# Designing an antibody against an ArnR1-like protein

The target is an ArnR1-like winged helix-turn-helix domain-containing protein from Aeropyrum.

Target sequence: MARELENCMHVLRVVSILDGERMETIVNAAPAFGIGRGDINDCLGLLAASGLIRLCKGRVRITWSGREKLQRLLEGKLAPKGNSSRSST

Starting antibody Fv, numbered sequentially along each chain: VH: QVQLVQSGAEVKKPGASVKVSCKASGYDLNYAVIHWVRQAPGQGLEWIGKIVWLIGITHFNQKFEDRATLTVDRSTSTVYMELSSLRSEDTAVYYCAKQGVFGLKYWGQGTTVTVSS VL: DIQMTQSPSSLSASVGDRVTITCRTSGNIEGQLAWYQQKPGKAPKLLIYNADSLEDAVPSRFSGSGSGTDYTLTISSLQPEDFATYYCQHYYSIRWTFGGGTKVEIK

Predicted complex (target, then binder):
């Protein structure tokens, strides 16, 4: 469960750097990024259903929501934790 | 912390080639995408193309497809941009930049290339 | 390829003025737009991402808005350090494009 979610978030990052490539290109590149071929197809399906990516004419694109999700995941790894305040509306 | 340090200024004659280097440091380089952007004197920014660090896939602005080459030497953490068949209108500052989640977050200092007879 | 048209190409303004710059695109880019600031002799600096989100350490007087094909950068109260050239740029498709730029000059 948690491992499957972590895999799909890793796939989201890979989609972001291969944004606009054909699905076949992304699937073939997955082993270089440490992603199993079985996992990549399941994750692409989940990400598309979640609105974080979409297919357009055989190409895979990250959505606005996908970029926001990815940014928050990367900030969670690098941002200070604890009582830091943030400016927000 | 991502840093991009570019090679020094170049002066070339028309018809020659130029090869500009961009040395990258920081973590997550296996997920890096390096873009090249140029700016002629008094002009705006012009996107040249990009290379995916780990797997070497490239895409170019159609204007440059037949003259531009991007390569990665992972052993020296360096991207190279080569532009062939130089013309005077290729005189510009050439920037490398690392893609963030949104657009181009990290920029090199720029390399001035002057093409004159 | 998606074309980007910035307007105006230049403007003169005084400290304290509200400044508005527009960027129009030839196709829907679904909010995947960045704004950059560039000062003479320097590399561009990312200000706004995803059309309306401020990059870290960017003053709150900067704001972005828009959707589809129409986008706007606003500086609510211009400061001396804001005199620069501003560029929009999309990262929606595999090939990226910058707008032509807007030079903001002191009156």
């Amino acid at each position: 469960m948690a491992r499957e979610l972590e895999n799909c978030m890793h796939v989201l990052r890979v989609v972001s750097i291969l944004d606009g490539e054909r699905m076949e290109t992304i699937v073939n590149a997955a082993p270089a990024f440490g992603i199993g071929r079985g996992d990549i197809n399941d994750c692409l399906g989940l990400l598309a259903a979640s609105g974080l990516i979409r297919l357009c004419k055989g190409r895979v694109r990250i959505t606005w929501s996908g970029r926001e999700k990815l940014q928050r995941l990367l900030e969670g790894k690098l941002a200070p934790k604890g009582n830091s305040s943030r400016s927000s509306t | 912390q991502v840093q991009l340090v570019q090679s020094g200024a170049e002066v070339k004659k028309p018809g020659a080639s130029v090869k500009v280097s961009c040395k990258a440091s920081g973590y997550d380089l296996n997920y890096a995408v390096i873009h090249w952007v140029r700016q002629a004197p008094g002009q705006g920014l012009e996107w040249i193309g990009k290379i995916v660090w780990l797997i070497g896939i490239t895409h170019f602005n159609q204007k440059f497809e037949d003259r531009a080459t991007l390569t990665v030497d992972r052993s020296t953490s360096t991207v190279y941009m080569e532009l062939s068949s130089l013309r005077s209108e290729d005189t510009a500052v050439y920037y490398c930049a690392k893609q963030g989640v949104f657009g181009l977050k990290y920029w090199g200092q720029g390399t001035t290339v002057t093409v004159s007879s | 390829d998606i074309q980007m048209t910035q307007s105006p190409s230049s403007l003169s303004a005084s400290v304290g003025d509200r400044v508005t710059i527009t960027c129009r695109t030839s196709g829907n880019i679904e909010g995947q737009l960045a704004w950059y600031q560039q000062k003479p002799g320097k590399a561009p600096k990312l200000l706004i991402y995803n059309a309306d989100s401020l990059e870290d350490a960017v003053p709150s007087r900067f704001s972005g808005s828009g959707s589809g094909t129409d986008y706007t950068l606003t500086i609510s109260s211009l400061q001396p350090e804001d005199f620069a050239t501003y560029y929009c740029q999309h990262y929606y498709s595999i090939r990226w494009t910058f707008g032509g730029g807007t030079k903001v000059e002191i009156k």

Every structure described here is computed rather than measured, as is every gain, loss or lack of change in binding.

## The first and second CDR loops

Problem: With the starting antibody as the reference, what does heavy Asp28Ala do in CDR-H1?

Solution: Predicted binding is about the same. Aspartate packs against target Arg13 and forms a salt bridge with it, while alanine makes no lasting contact. That charge pair apparently contributes little, perhaps because water competes well for both partners.

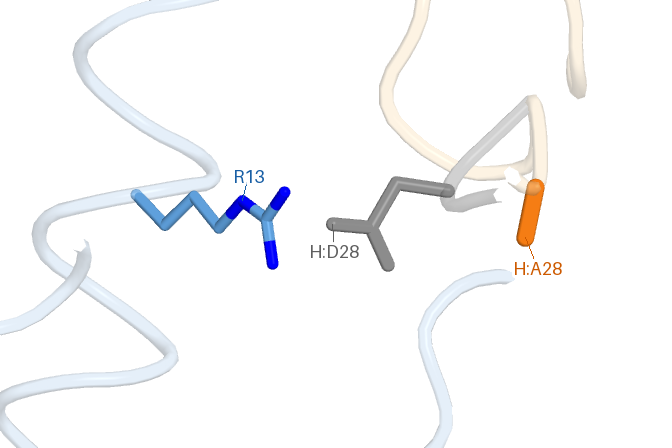
Heavy Asp28Ala beside target Arg13, with the old side chain in gray, the new one in orange and the target in blue. These views use one predicted model apiece and draw its polar contacts as dashes; the text follows the consensus of the predictions, so the two can differ.

Problem: How does heavy Tyr31Lys, further along CDR-H1, fare?

Solution: It is predicted to weaken binding greatly. Tyrosine hydrogen-bonds to target His10 and rests against His10, Arg13 and Phe33. The lysine design has no reliable modelled pose, but a positive charge beside target Arg13 is a plausible liability.

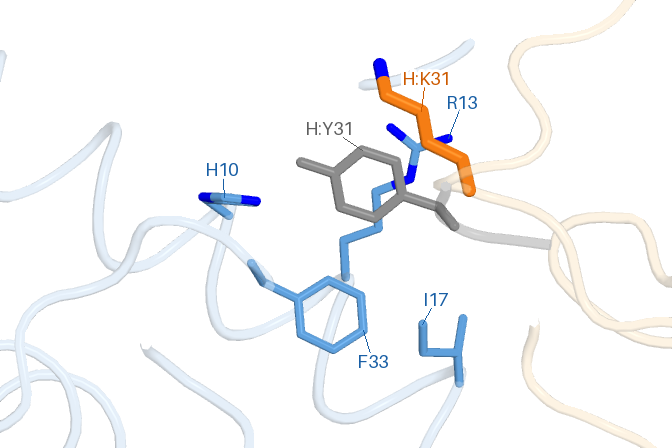
Heavy Tyr31Lys laid onto the reference pose, with target His10, Arg13, Ile17 and Phe33.

Problem: What follows from light Ser53Tyr in CDR-L2?

Solution: Predicted binding holds steady. Serine only grazes target Glu68, whereas tyrosine hydrogen-bonds to it and lies against both Glu68 and Trp64. The added contacts bring no evident benefit, and the mutation is not kept.

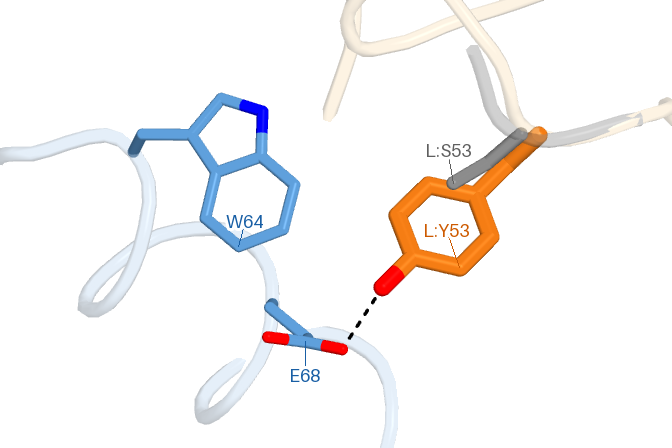
Light Ser53Tyr with target Trp64 and Glu68.

Problem: What happens with heavy Val52Ala in CDR-H2?

Solution: Predicted binding is much weaker. Valine sits against target Leu18, and with alanine the antibody cannot be placed with confidence. Removing valine's methyl groups probably leaves a gap in a hydrophobic contact.

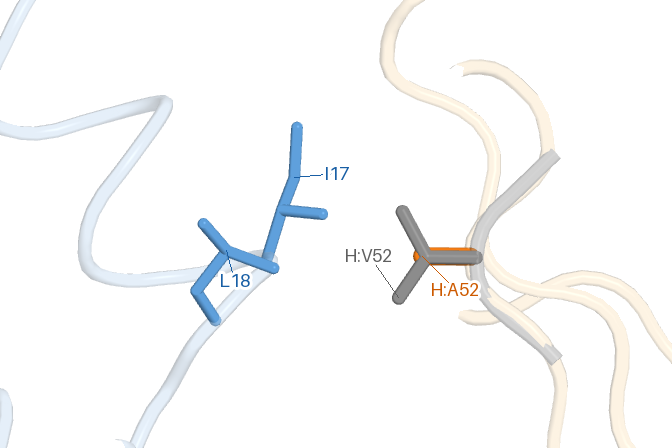
Heavy Val52Ala with target Ile17 and Leu18.

## Around target Arg61 and Arg67

Problem: What comes of combining heavy Val101Ile/Phe102Tyr in CDR-H3 with light Glu30Asp/Ser53Thr in CDR-L1 and CDR-L2?

Solution: The combination is predicted to diminish binding. Heavy Ile101 extends to target Leu74, and heavy Tyr102 adds hydrogen bonds to target Gln71 and the backbone of Arg67 and Glu68. Light Asp30 keeps the salt bridge to target Arg54, while light Thr53 makes no stable contact.

Elsewhere, light Gln32 stops packing against target Arg67, and light Tyr91 and Tyr92 lose their hydrogen bonds to target Arg67 and Arg61, respectively. These losses may outweigh the gains, though no single mutation can be blamed.

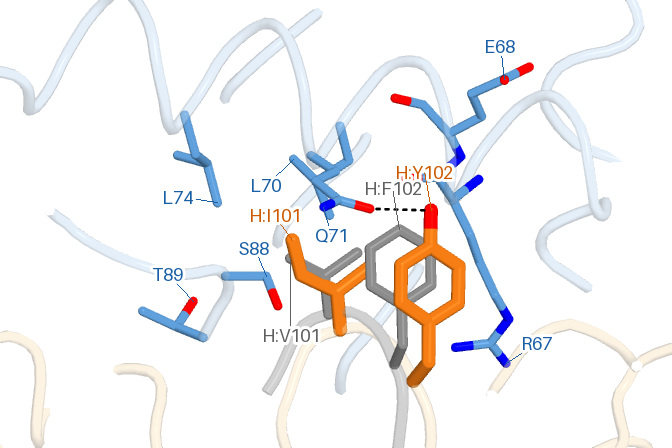
Heavy Val101Ile/Phe102Tyr with target residues including Arg67, Glu68, Gln71 and Leu74.

Problem: How does light Ser93Lys in CDR-L3 affect the design?

Solution: It is predicted to weaken binding sharply. Serine has no steady target contact to lose, and the lysine design yields no trustworthy pose. Repulsion from nearby target Arg61 is one possible cause.

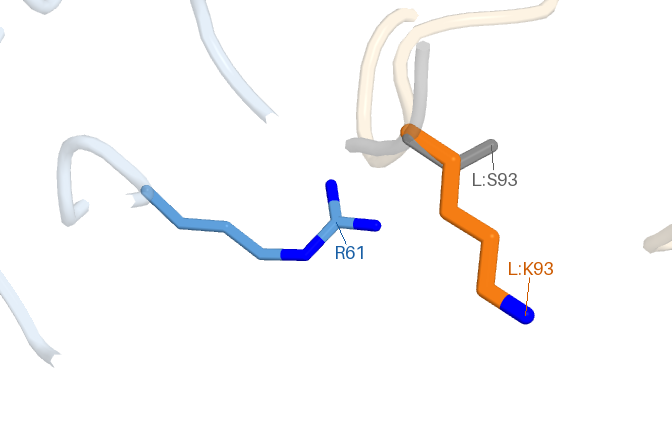
Light Ser93Lys with target Arg61.

Problem: What does light Gln32Asp do in CDR-L1?

Solution: Predicted binding is far weaker. Glutamine hydrogen-bonds to the backbone of target Ile62 and to Arg67, against which it also packs. The new pose is uncertain, but aspartate is shorter and lacks the amide's hydrogen-bond donor, so it probably cannot link those partners.

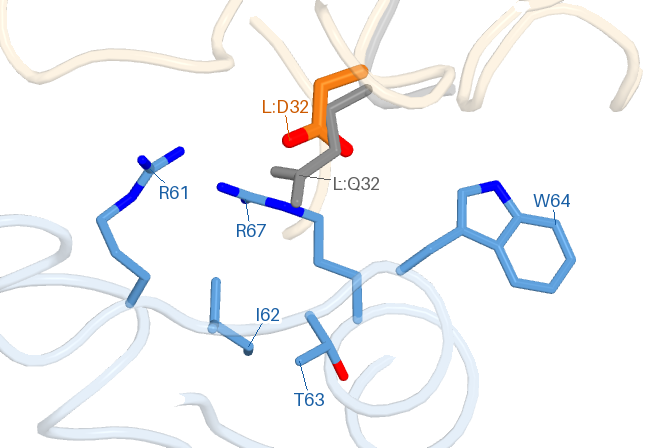
Light Gln32Asp with target Arg61, Ile62, Thr63, Trp64 and Arg67.

Problem: What if light Glu30Asp/Gln32Asp is joined by heavy Val33Ile/His59Tyr in CDR-H1 and CDR-H2?

Solution: This design is predicted to diminish binding severely. In the reference, heavy Val33 touches target Ile17, heavy His59 hydrogen-bonds to target Glu21, and light Glu30 pairs with target Arg54. No dependable pose shows what becomes of these contacts. Light Gln32Asp could account for the loss by itself, so the other mutations cannot be judged.

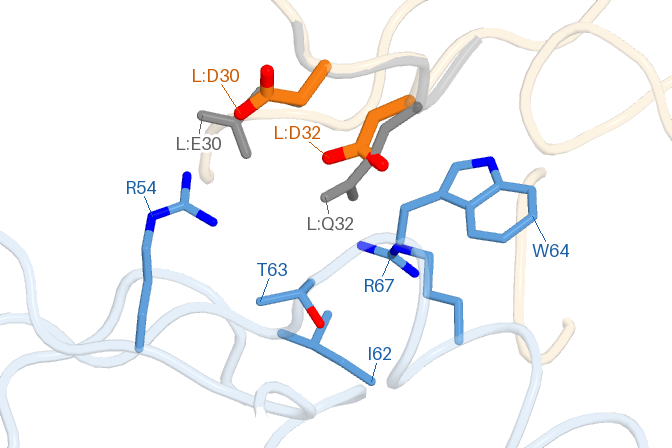
Light Glu30Asp/Gln32Asp laid onto the reference pose, with target residues including Arg54, Ile62 and Arg67.

Problem: How does heavy Val101Leu in CDR-H3 compare with the reference?

Solution: Predicted binding is weaker. Leucine keeps the backbone hydrogen bond to target Arg67 and the contacts with Leu70 and Gln71, and adds a backbone bond to Thr89. However, it no longer packs against Arg67, and light Tyr92 loses its hydrogen bond to target Arg61. Compact valine seems to fit this helix better.

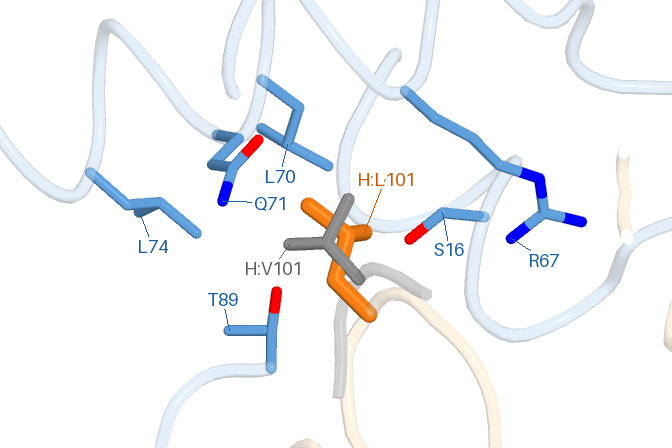
Heavy Val101Leu with target residues including Arg67, Leu70, Gln71 and Thr89.

Problem: Back in CDR-L3, what does light Ser93Leu do?

Solution: Predicted binding is essentially unchanged, so the starting antibody remains the reference. Leucine brushes target Arg61, where serine made no steady contact. Since a larger side chain is tolerated, lysine's trouble here more likely comes from charge than size.

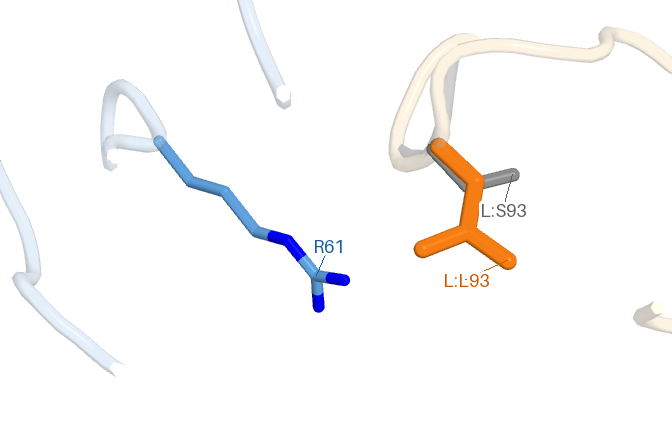
Light Ser93Leu with target Arg61.

## CDR-H3 and the surrounding loops

Problem: What is the effect of heavy Lys105Asp, a charge reversal in CDR-H3?

Solution: It is predicted to strengthen binding, and this design becomes the reference. Lysine has no lasting target contact, and aspartate only skims target Ser87 and Ser88. Meanwhile, heavy Gln99 gains a hydrogen bond to the backbone of target Ser16, and heavy Asp28 loses its salt bridge to target Arg13. The benefit may be indirect, through loop positioning or less positive charge facing an arginine-rich surface.

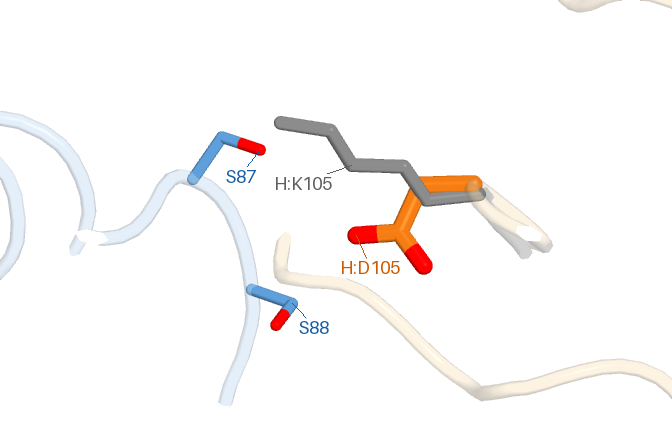
Heavy Lys105Asp with target Ser87 and Ser88.

Problem: How does heavy Phe102Val fare alongside light Ile29Val/Asp52Tyr/Tyr92Phe, which alters each light-chain CDR?

Solution: Together they are predicted to boost binding, and all are carried into the new reference. Light Tyr52 packs against target Trp64, which aspartate hardly reached. Heavy Val102 keeps contact with target Arg67 but gives up Glu68 and Gln71. Light Phe92 holds target Arg61 through a backbone hydrogen bond, replacing tyrosine's side-chain contacts, and light position 29 stays off the target. Aromatic packing on Trp64 is an appealing explanation, but no design isolates it.

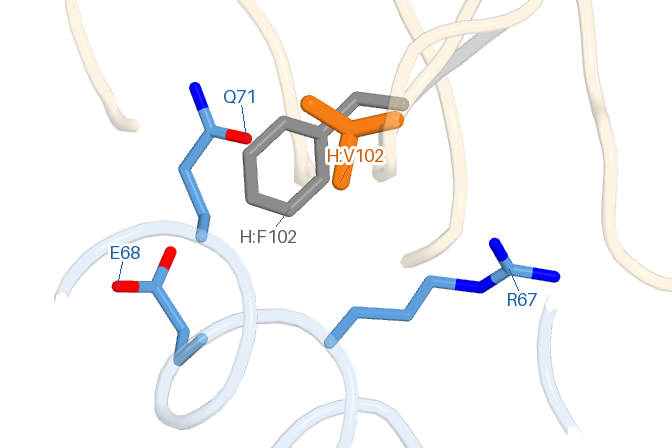
Heavy Phe102Val with target Arg67, Glu68 and Gln71.

Problem: What does heavy Ala32Leu do in CDR-H1?

Solution: Predicted binding is stronger, making this design the reference. Neither alanine nor leucine makes steady contact with the target. However, heavy Tyr27 gains a hydrogen bond to target Arg13, and heavy His59 recovers packing against target Glu21 that the previous design lost. Leucine may help by settling the loops from within.

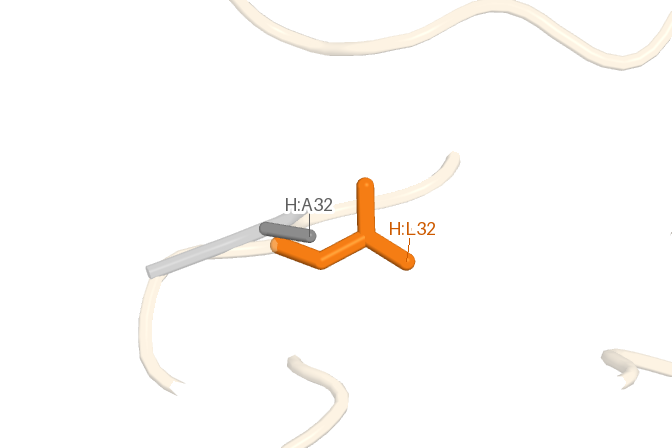
Heavy Ala32Leu, with no target residue close enough to draw.

## The light chain along the Trp64 helix

Problem: What does light Gln32Asp do in this updated reference?

Solution: Once more, predicted binding is far weaker. This time there is a pose to inspect: aspartate packs against target Arg67 and forms a salt bridge, but the hydrogen bond to the Ile62 backbone disappears. Light Asn50 also loses its bond to the backbone of target Trp64. A complementary charge seems a poor substitute for glutamine's reach and hydrogen bonding.

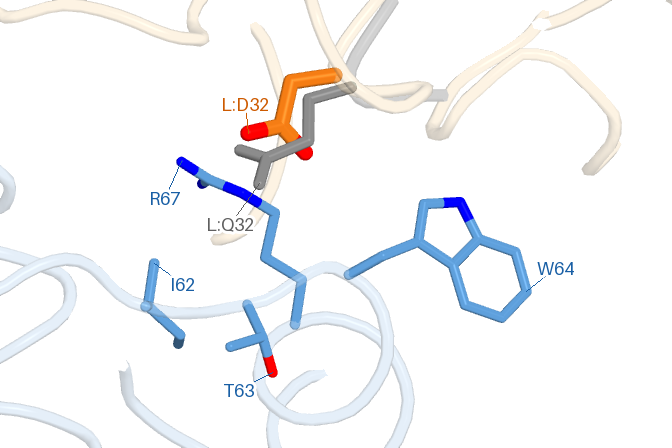
Light Gln32Asp with target Ile62, Thr63, Trp64 and Arg67.

Problem: How does the framework mutation light Tyr49Ala fare?

Solution: It leaves predicted binding about level. Tyrosine leans on target Gln71, and alanine loses that contact. Packing of heavy Ile57 on target Glu21 and light Ile94 on target Gly20 also disappears, suggesting that these contacts are dispensable here. The reference keeps its tyrosine.

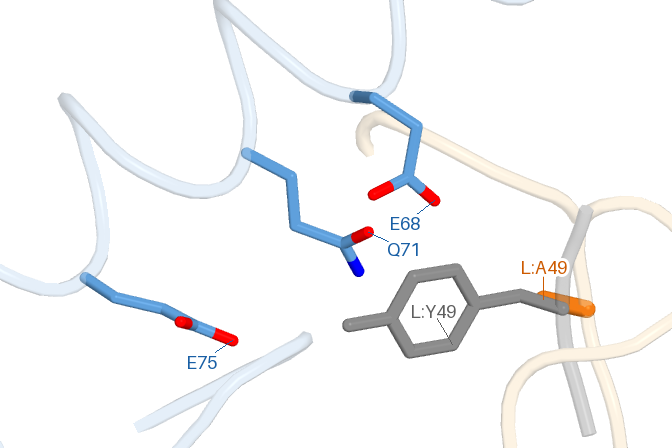
Light Tyr49Ala with target Glu68, Gln71 and Glu75.

## CDR-H1 at target Ile17, CDR-L3 at target Arg61

Problem: What follows from heavy Val33Tyr in CDR-H1?

Solution: The mutation is predicted to diminish binding greatly. Tyrosine retains valine's packing against target Ile17 and adds a hydrogen bond to its backbone, but heavy Tyr31 loses hold of target His10, and heavy Ile57 leaves target Glu21. The bulky ring may disturb the fit of the surrounding loops, though the lost contacts alone hardly explain so large an effect.

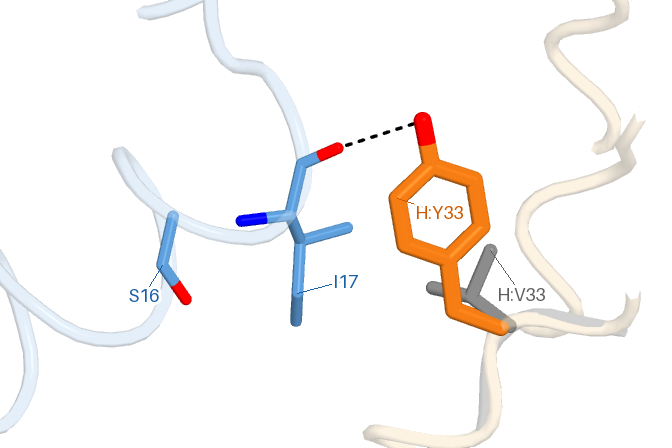
Heavy Val33Tyr with target Ser16 and Ile17, the reference antibody laid onto the new pose.

Problem: In the same loop, what does heavy Tyr31Ile do?

Solution: Predicted binding is comparable, and the reference stands. Isoleucine keeps the contact with target Ile17 that tyrosine makes in this background, while giving up His10, Arg13 and Phe33. The ring and its hydrogen bond therefore look optional. Lysine's large penalty suggests that this site prefers an uncharged, hydrophobic side chain, although lysine was tried in the starting antibody.

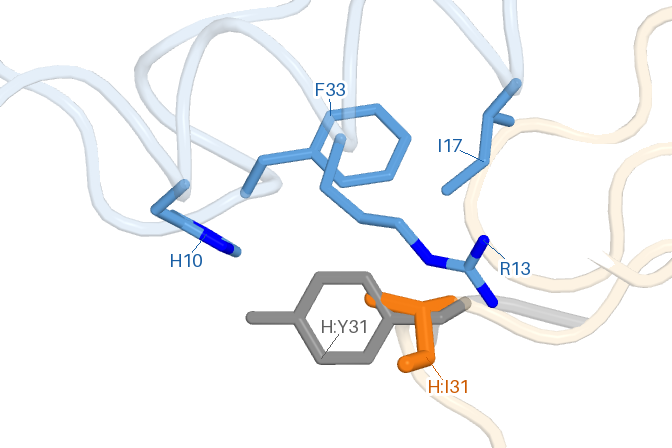
Heavy Tyr31Ile with target His10, Arg13, Ile17 and Phe33.

Problem: What is the effect of light Phe92Leu in CDR-L3?

Solution: There is no clear change in predicted binding, and phenylalanine stays. Its backbone hydrogen bond to target Arg61 gives way to a glancing contact with leucine, so neither that bond nor the ring appears essential.

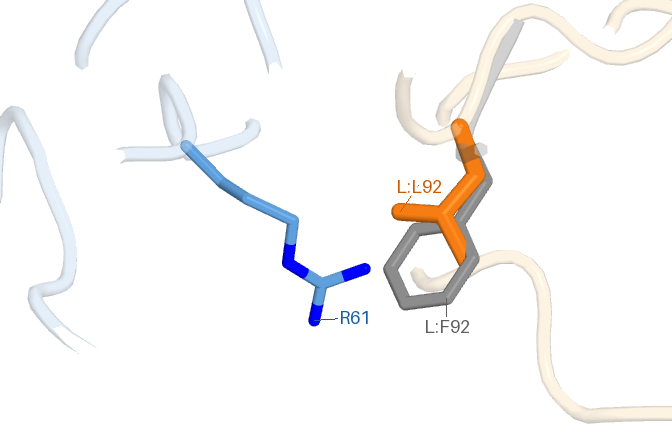
Light Phe92Leu with target Arg61.

## The whole interface

The best design carries heavy Ala32Leu/Phe102Val/Lys105Asp and light Ile29Val/Asp52Tyr/Tyr92Phe. Its predicted binding is much stronger than the starting antibody's, and its interface is modelled with confidence.

Final sequence: VH: QVQLVQSGAEVKKPGASVKVSCKASGYDLNYLVIHWVRQAPGQGLEWIGKIVWLIGITHFNQKFEDRATLTVDRSTSTVYMELSSLRSEDTAVYYCAKQGVVGLDYWGQGTTVTVSS VL: DIQMTQSPSSLSASVGDRVTITCRTSGNVEGQLAWYQQKPGKAPKLLIYNAYSLEDAVPSRFSGSGSGTDYTLTISSLQPEDFATYYCQHYFSIRWTFGGGTKVEIK

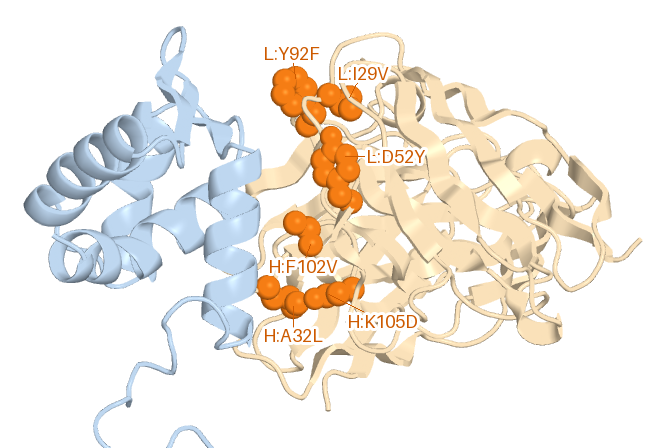
The final complex, with the target in pale blue, the antibody in pale orange and the mutated side chains as orange spheres.

The predictions favor compact hydrophobic side chains against target Ile17 and Leu18. Valine suits both heavy 33 and heavy 52, with tyrosine or isoleucine beside them at heavy 31. Around target Arg67, they favor valine at heavy 101 and glutamine at light 32, whose amide also reaches the target's Ile62 backbone.

At supporting positions, the predictions favor leucine at heavy 32 and aspartate at heavy 105. Light Tyr52 against target Trp64 is favored as part of a set with heavy Val102 and light Val29 and Phe92. Heavy 28 and light 49, 53 and 92 each tolerate the single substitution tried.

The changes to avoid, on these predictions, are lysine near target arginines at heavy 31 or light 93, aspartate at light 32, shrinking heavy 52 to alanine, and enlarging heavy 33 to tyrosine or heavy 101 to leucine. Preserving the fit at these positions appears to matter more than adding hydrogen bonds or salt bridges.